Interviewer: What is the target, and where does the binder sit?

Designer: It is a bacterial DUF4145 domain-containing protein. A 67-residue minibinder lays a strand alongside one of the target's strands and reaches the neighbouring helices and loops. All structures and effects here are a structural model's predictions, plausible but unconfirmed by experiment.

Interviewer: The target sequence is: MGNELKRDGIAEIISSYSCDACLRIIPIYWDIDGWTGQNVPVVNNPEMIMTVKEDFDFENVPDSIKSEIDEALDCLSVNAYHGFAALCRRSVQAICDNLGADGSTKVQNQITELLEMMGLDKEWEDMAKQIMLTGHDGAHPQLPEVNLKRASVLISLLQDLTYQLYTRPGKIKEAAKLRKEAIQKGK

The starting binder, our first working design, is: SNLPRILRIETEDVAGRRVTTTFFEHRGQTWGLAQMFNKRTGRLVRLVLKLIQSDADVKRLHDLIWQ

Backbone model:
């Protein structure tokens, strides 16, 4: 179902299409190149972009950290990549605070402190540092742009980091709990 | 009743994303549908639909899905 709007000096209209596979209405933005003598628009090069808010596994992630990451996902869903990167960096800082790293020191020192406290490996430290560096780039217009490819890697790193720190330990605890319950019930 | 005719499908895996681009014909016009999925979850992240009238439009479609 389309809605066409003619404006003085404007060469654009909106049309709606249905997708048979997903049954969604797909709005198409059209540029108007002119009009025929019958008031029929001449249109070309229609294009439509839709971005869906990305899923994230928040299982056993503390609510305060979930809130930070969820806000980052909102930014990602609207192509606000620099804001997204800044919020990912902020999420790492919140994670460090939550896990007991000294909040009065630089976040790079907090990351190293967590590595020692929790017995994390070098790869975890490298992931966290890349998130911090990318967030730094997003905060400074003279540094390299955060584009979709960089943002896509960044959200994957953040998921891996939170999975290792919160979700996997939570799954292990839940498995132990369910086994204990099964032993008691089976008796 | 007027089903699109699939012309070709291309797939690219980059940065943890899978982009599947379907070129199809519908009512005498060629279209490109690029669908970007998160490889880990399999969920759709971005979709671009564009009328294809030239090779420049194909390049534009690729640029838009990665914009």
């Amino acid at each position: 179902m389309g809605n066409e709007l003619k404006r003085d000096g404007i060469a654009e209209i909106i049309s709606s299409y249905s997708c048979d596979a997903c049954l969604r209405i797909i709005p198409i933005y059209w540029d108007i190149d002119g009009w025929t003598g019958q008031n029929v628009p001449v249109v070309n090069n229609p294009e439509m972009i839709m971005t869906v808010k990305e899923d994230f596994d928040f299982e056993n992630v503390p609510d305060s950290i979930k809130s930070e990451i969820d806000e980052a996902l909102d930014c990602l869903s609207v192509n606000a990549y620099h804001g997204f990167a800044a919020l990912c960096r902020r999420s790492v800082q919140a994670i460090c605070d939550n896990l007991g790293a000294d909040g009065s020191t630089k976040v790079q020192n907090q990351i190293t402190e967590l590595l020692e406290m929790m017995g994390l490996d070098k790869e975890w430290e490298d992931m966290a540092k890349q998130i911090m560096l990318t967030g730094h780039d997003g905060a400074h217009p003279q540094l390299p742009e955060v584009n979709l490819k960089r943002a896509s890697v960044l959200i994957s790193l953040l998921q891996d980091l939170t999975y290792q720190l919160y979700t996997r330990p939570g799954k292990i605890k839940e498995a132990a709990k369910l086994r204990k319950e099964a032993i008691q019930k089976g008796k | 009743s007027n089903l699109p005719r699939i012309l070709r499908i291309e797939t690219e895996d980059v940065a943890g994303r899978r982009v599947t681009t379907t070129f199809f014909e519908h009512r005498g016009q060629t279209w490109g549908l690029a669908q970007m999925f998160n490889k880990r979850t399999g969920r759709l992240v971005r979709l671009v639909l564009k009328l294809i009238q030239s090779d420049a439009d194909v390049k534009r479609l690729h640029d838009l899905i990665w914009q």

The first mutant has aspartate in place of Arg46, a binder strand residue that hydrogen-bonds to the target's Thr51, Asn79 and Tyr81. Does it sacrifice predicted binding strength?

Designer: Yes, predicted strength falls sharply, and the binder has no reliable placement. Aspartate is probably too short to reach those partners, and it cannot donate hydrogen bonds as arginine does.

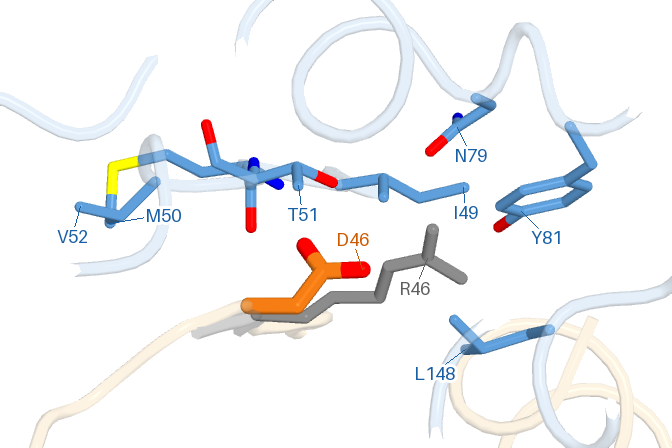
Aspartate (orange) in place of binder Arg46 (gray), overlaid on the working design's pose, with target residues including Thr51, Asn79 and Tyr81 in blue. Only one of the repeated predictions is pictured each time, with dashes for its possible hydrogen bonds; only those that persist from model to model count as bonds in the text.

Interviewer: The binder's helix residue Ile65 only grazes target Leu148. Assuming a mutant with valine there were built, would it beat the working design?

Designer: Probably not; they'd be about even. Valine also brushes Leu148, suggesting that this trim matters little. Binder Arg40 gains a hydrogen bond to target Ser156, but the mutation is not kept.

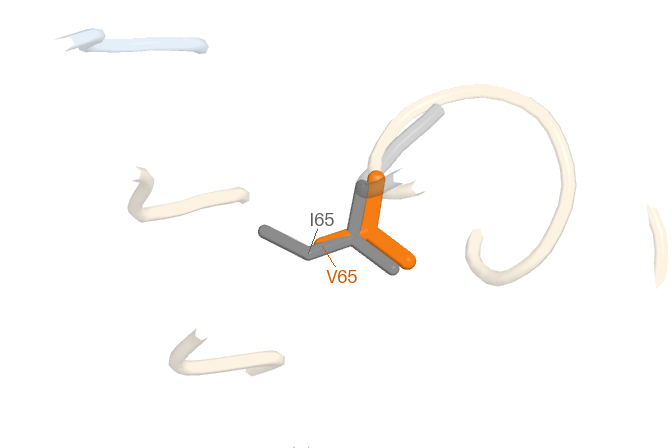
Valine in place of binder Ile65, with no target residue near enough to show.

Interviewer: How does arginine look in place of Ala15, a binder loop residue resting against target Lys149?

Designer: Very poor; predicted binding deteriorates badly, with no dependable arrangement of the complex. A long, positive side chain may both crowd and repel the lysine.

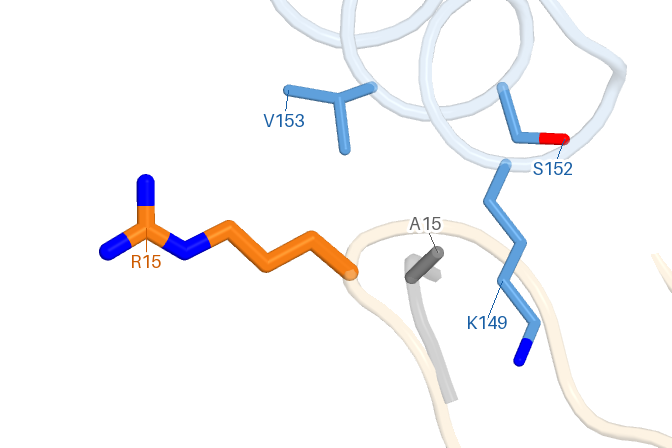
Arginine in place of binder Ala15, with target Lys149, Ser152 and Val153.

Interviewer: Back to the binder's link with target Thr51, Asn79 and Tyr81. Is isoleucine in place of Arg46 harmful or helpful to the complex?

Designer: Very harmful in the prediction, which leaves the binder's position uncertain. Isoleucine suits strands and avoids aspartate's negative charge, so the shared problem is likely the loss of arginine's reach and hydrogen bonds.

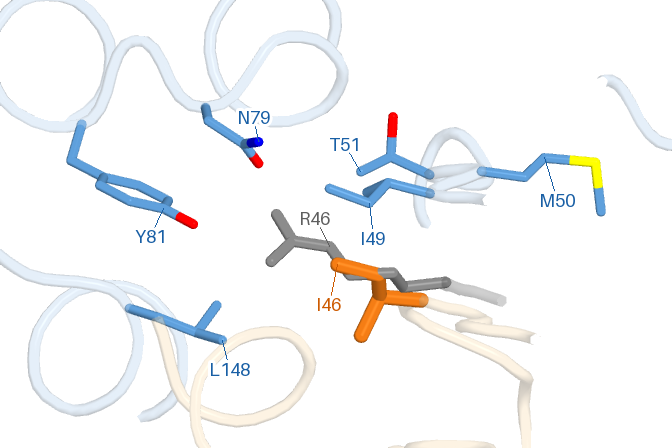
Isoleucine in place of binder Arg46, with target Ile49, Thr51, Asn79 and Tyr81.

Interviewer: Arg40, in a binder loop, lies against target Gln159 and hydrogen-bonds to it. Does tyrosine in its place sacrifice predicted strength?

Designer: Yes, modelled binding weakens. Tyrosine finds no lasting contact, perhaps because its stiff ring cannot follow arginine's path. Binder Leu51 also loses its backbone hydrogen bond to target Pro46, and binder Trp66 its packing against target Leu148.

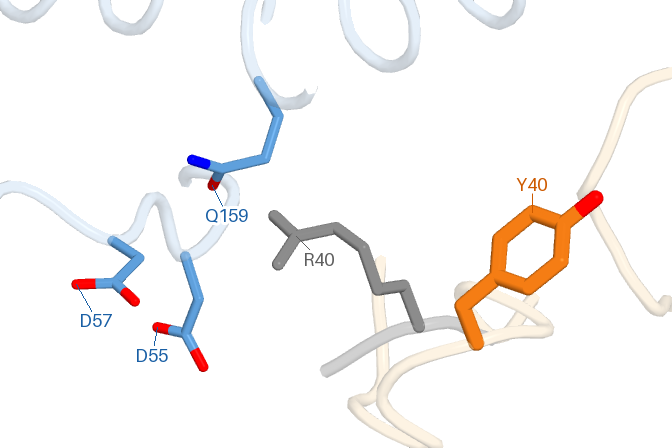
Tyrosine in place of binder Arg40, with target Asp55, Asp57 and Gln159.

Interviewer: Trp66, on the binder's helix, leans on target Leu148 and Lys149. If a mutant with glutamate there were built, would it be expected to bind better?

Designer: Probably not; it is predicted to fall short. Glutamate only skims Leu148, presumably lacking the ring's broad nonpolar face. Elsewhere, binder Arg17 loses its hydrogen bond to target Ser152, and binder Leu64 its contact with target Glu47.

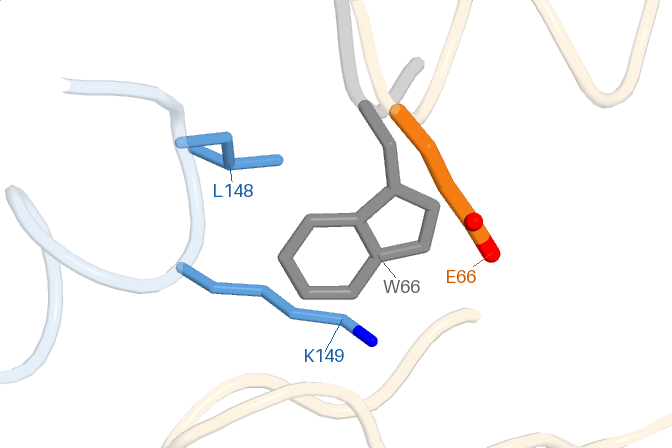
Glutamate in place of binder Trp66, with target Leu148 and Lys149.

Interviewer: The binder's strand residue Arg17 forms a salt bridge with target Glu54, and both touches and hydrogen-bonds to target Ser152. How does alanine look there?

Designer: Poor; computed binding drops steeply, and no convincing complex emerges. A methyl group offers neither charge nor hydrogen bonding, which likely explains the loss.

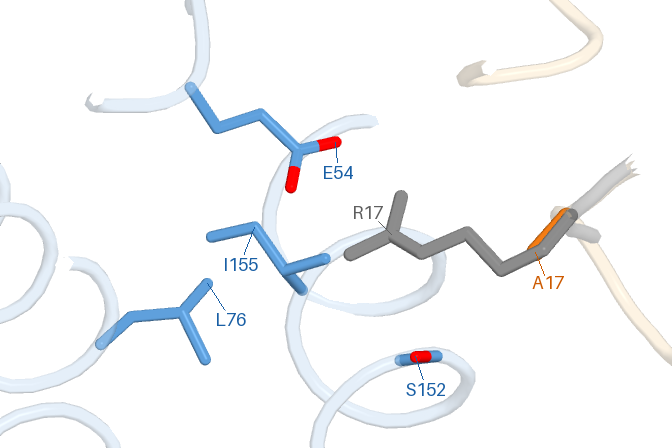
Alanine in place of binder Arg17, overlaid on the working design's pose, with target Glu54, Leu76, Ser152 and Ile155.

Interviewer: Lys50, on the binder's pairing strand, lies against target Glu47 in a salt bridge. Is aspartate in its place harmful or helpful?

Designer: Severely harmful, by prediction, with no trustworthy docking. The mutation probably turns attraction to Glu47 into repulsion.

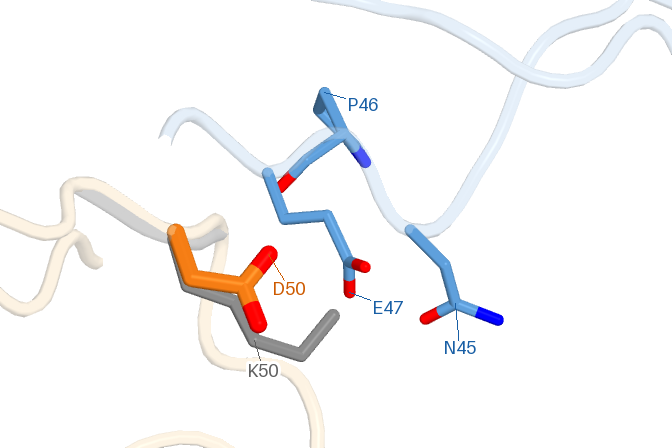
Aspartate in place of binder Lys50, overlaid on the working design's pose, with target Asn45, Pro46 and Glu47.

Interviewer: On that same strand, Val45 touches target Glu54 and shares a backbone hydrogen bond with target Val52. Is methionine in its place expected to cost binding strength?

Designer: Yes, a great deal in the model, and the binder's placement becomes unclear. Valine's branched side chain favors a strand conformation, so flexible methionine may support the pairing less well, though that is tentative.

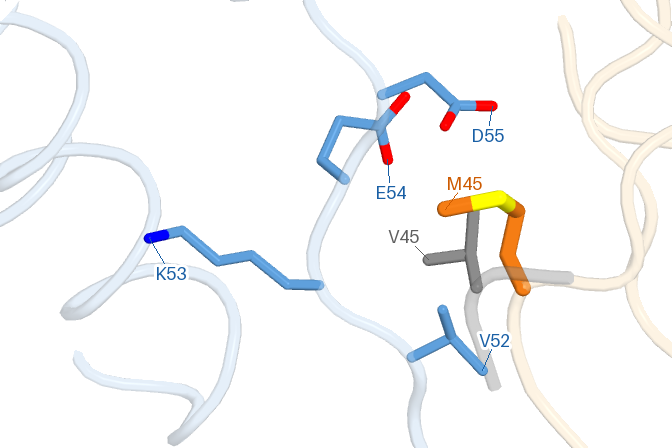
Methionine in place of binder Val45, with target Val52, Lys53, Glu54 and Asp55.

Interviewer: Further along it, Val48 sits against target Ile49. Would a mutant with glutamate there beat the working design?

Designer: Probably not; it would fall far short, and the model cannot place it with confidence. Pressing a charge against nonpolar isoleucine likely costs water contacts without offering anything in return.

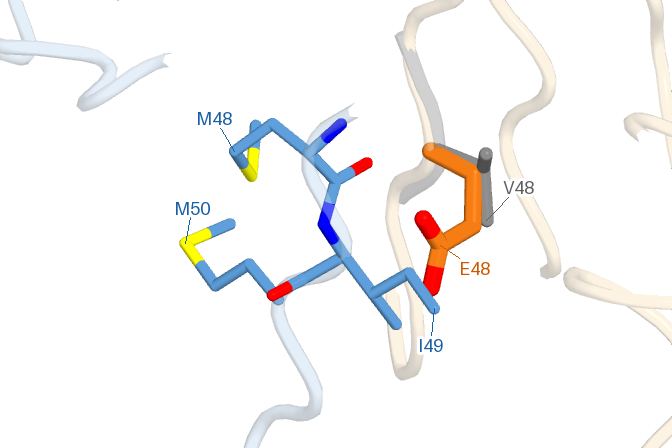
Glutamate in place of binder Val48, overlaid on the working design's pose, with target Met48, Ile49 and Met50.

Interviewer: How does glutamine look in place of Trp66, the binder's ring against target Leu148 and Lys149?

Designer: Poor; predicted binding deteriorates. Like glutamate, glutamine hardly reaches Leu148. Since it is neutral, the missing ring seems a better explanation for both results than charge.

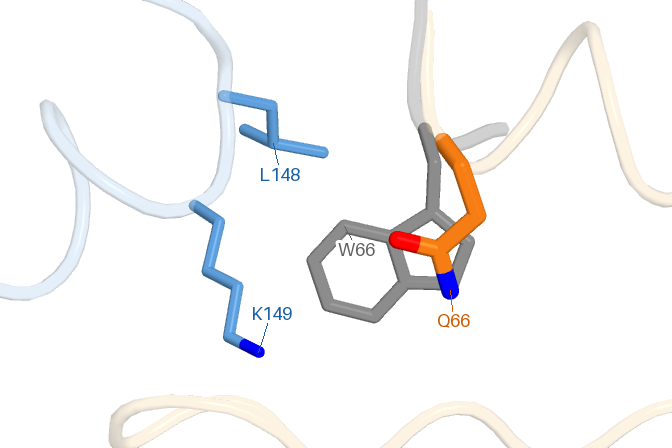
Glutamine in place of binder Trp66, with target Leu148 and Lys149.

Interviewer: The binder's terminal Gln67 hydrogen-bonds through its backbone to target Tyr81. Is asparagine there harmful or helpful?

Designer: Harmful, as modelled. The backbone bond survives, but packing is lost between binder Leu64 and target Glu47, and between binder Trp66 and target Leu148. The contacts don't reveal why a shorter side chain does that.

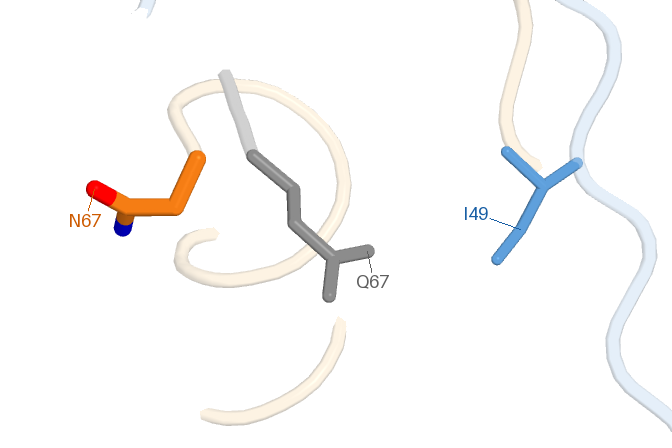
Asparagine in place of binder Gln67, with target Ile49.

Interviewer: Val14, on the binder's first strand, touches target Lys149. Does glutamate in its place sacrifice modelled strength?

Designer: No, predicted strength improves, and this becomes the working design. Glu14 keeps the contact and adds a salt bridge with Lys149. The binder shifts and its Trp66 loses packing against target Leu148, but the charge pairing apparently outweighs that.

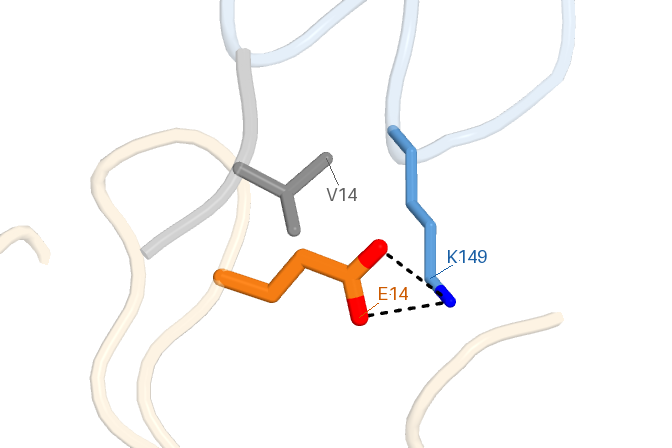
Glutamate in place of binder Val14, with target Lys149.

Interviewer: With Glu14 kept, take phenylalanine in place of Val45, the binder residue that touches target Glu54 and pairs with target Val52. Would that mutant beat the working design?

Designer: Most likely, yes, and it is carried forward. Phe45 keeps those contacts and also reaches target Thr51, Leu76 and Leu148. The binder shifts again, and its Trp66 regains Leu148. A rigid, strand-friendly ring may fill this patch as methionine cannot, although methionine is assessed only without Glu14.

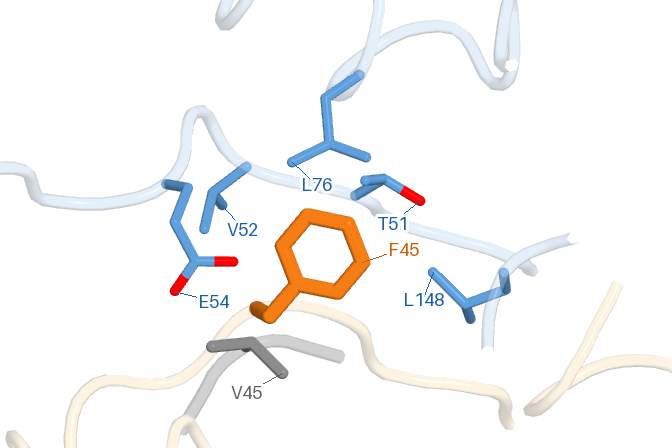
Phenylalanine in place of binder Val45, with target Thr51, Val52, Glu54, Leu76 and Leu148.

Interviewer: Binder Ala15 still rests against target Lys149. How does glycine look in its place?

Designer: Very poor; expected binding declines sharply. Glycine leaves Lys149 and merely grazes target Ser152 and Val153. Binder Arg40 trades its hydrogen bond to target Ser156 and salt bridge with Asp160 for contact with Gln159, while binder Trp66 slips off target Leu148. Given the arginine result too, alanine may be just large enough to pack and steady the loop without crowding.

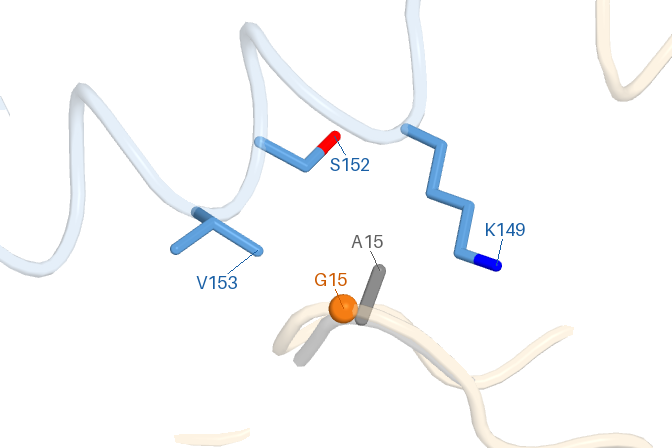
Glycine in place of binder Ala15, with target Lys149, Ser152 and Val153.

Interviewer: Binder Phe45 pairs with target Val52 and nestles among Thr51, Glu54, Leu76 and Leu148. Is arginine in its place harmful or helpful?

Designer: Strongly harmful in the prediction, with no well-defined complex. Despite the nearby glutamate, a flexible, charged side chain is probably a poor match for those leucines.

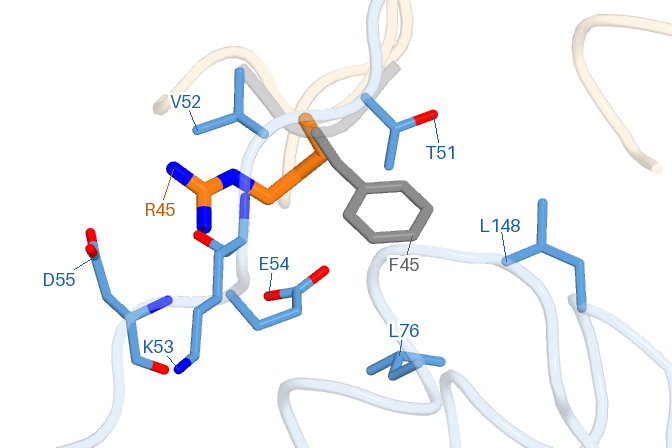
Arginine in place of binder Phe45, with target residues including Thr51, Glu54, Leu76 and Leu148.

Interviewer: Binder Val48 still contacts target Ile49. With Glu14 and Phe45 now in the binder, does glutamate in place of Val48 sacrifice computed strength?

Designer: Yes, the predicted loss is again large and the placement unreliable. The apparent mismatch between a charge and Ile49 holds in both backgrounds.

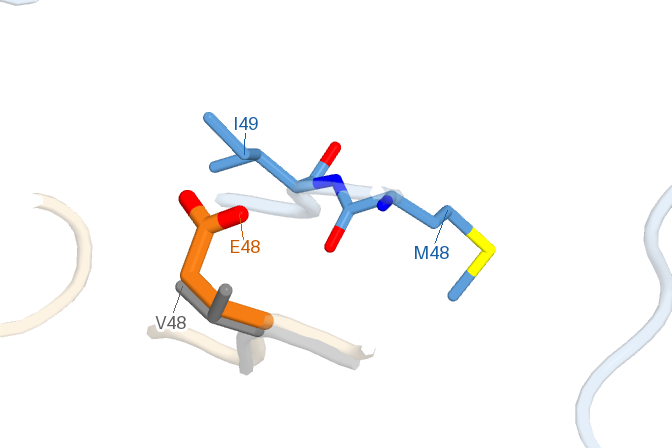
Glutamate in place of binder Val48, overlaid on the working design's pose, with target Met48 and Ile49.

Interviewer: Leu47, on the binder's pairing strand, tucks against target Ile26, Met48 and Met50, with a backbone hydrogen bond to Met50. If lysine took its place, would the mutant be predicted to bind better?

Designer: Probably not; it is expected to be far weaker, and the model settles on no credible arrangement. Lysine would likely bury a charge in a hydrophobic cluster.

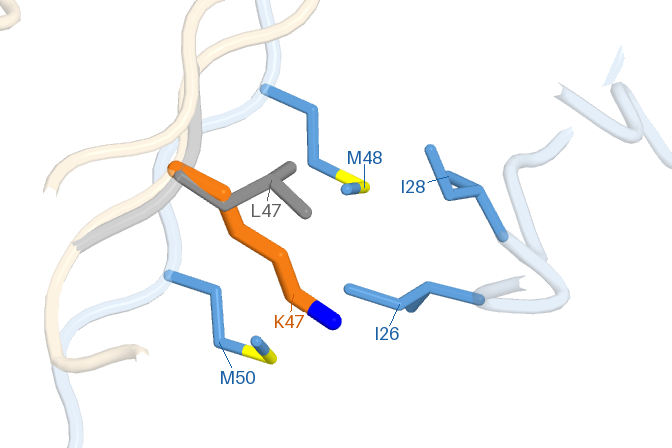
Lysine in place of binder Leu47, overlaid on the working design's pose, with target Ile26, Ile28, Met48 and Met50.

Interviewer: Which design comes out best overall?

Designer: The one with glutamate in place of Val14 and phenylalanine in place of Val45. It is predicted to bind far better than the start, with a confidently modelled interface. Its sequence is: SNLPRILRIETEDEAGRRVTTTFFEHRGQTWGLAQMFNKRTGRLFRLVLKLIQSDADVKRLHDLIWQ

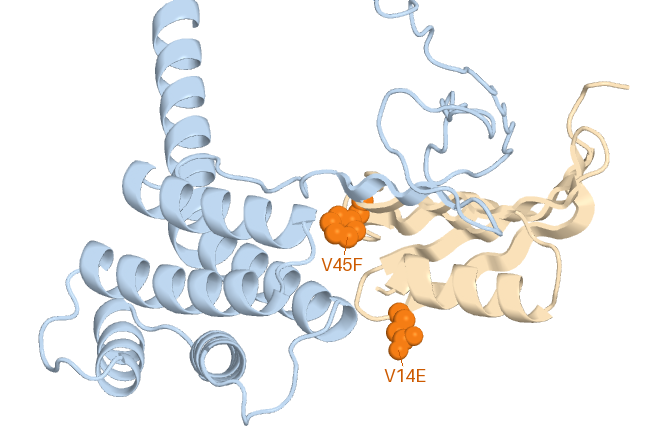
The final complex, with the target pale blue, the binder pale orange, and binder Glu14 and Phe45 as orange spheres.

Interviewer: So what does this target want from a binder?

Designer: The predictions favor a binder strand, from Phe45 to Leu51, whose backbone pairs with target Val52, Met50, Met48 and Pro46. Along it, they favor an aromatic ring at 45, nonpolar side chains at 47 and 48, arginine at 46 for hydrogen bonding, and lysine at 50 opposite target Glu47.

Around that strand, they favor complementary charges: binder Glu14 with target Lys149, binder Arg17 with target Glu54, and binder Arg40 with target Asp160. The binder's small Ala15 and broad Trp66 supply packing around target Lys149.

They argue against charges at binder positions 45, 47 and 48, methionine at 45, reversing the charge at 50, and giving up the arginines at 17, 40 and 46 or the ring at 66. Even small trims deserve care, since glycine at 15 and asparagine at 67 both weaken predicted binding.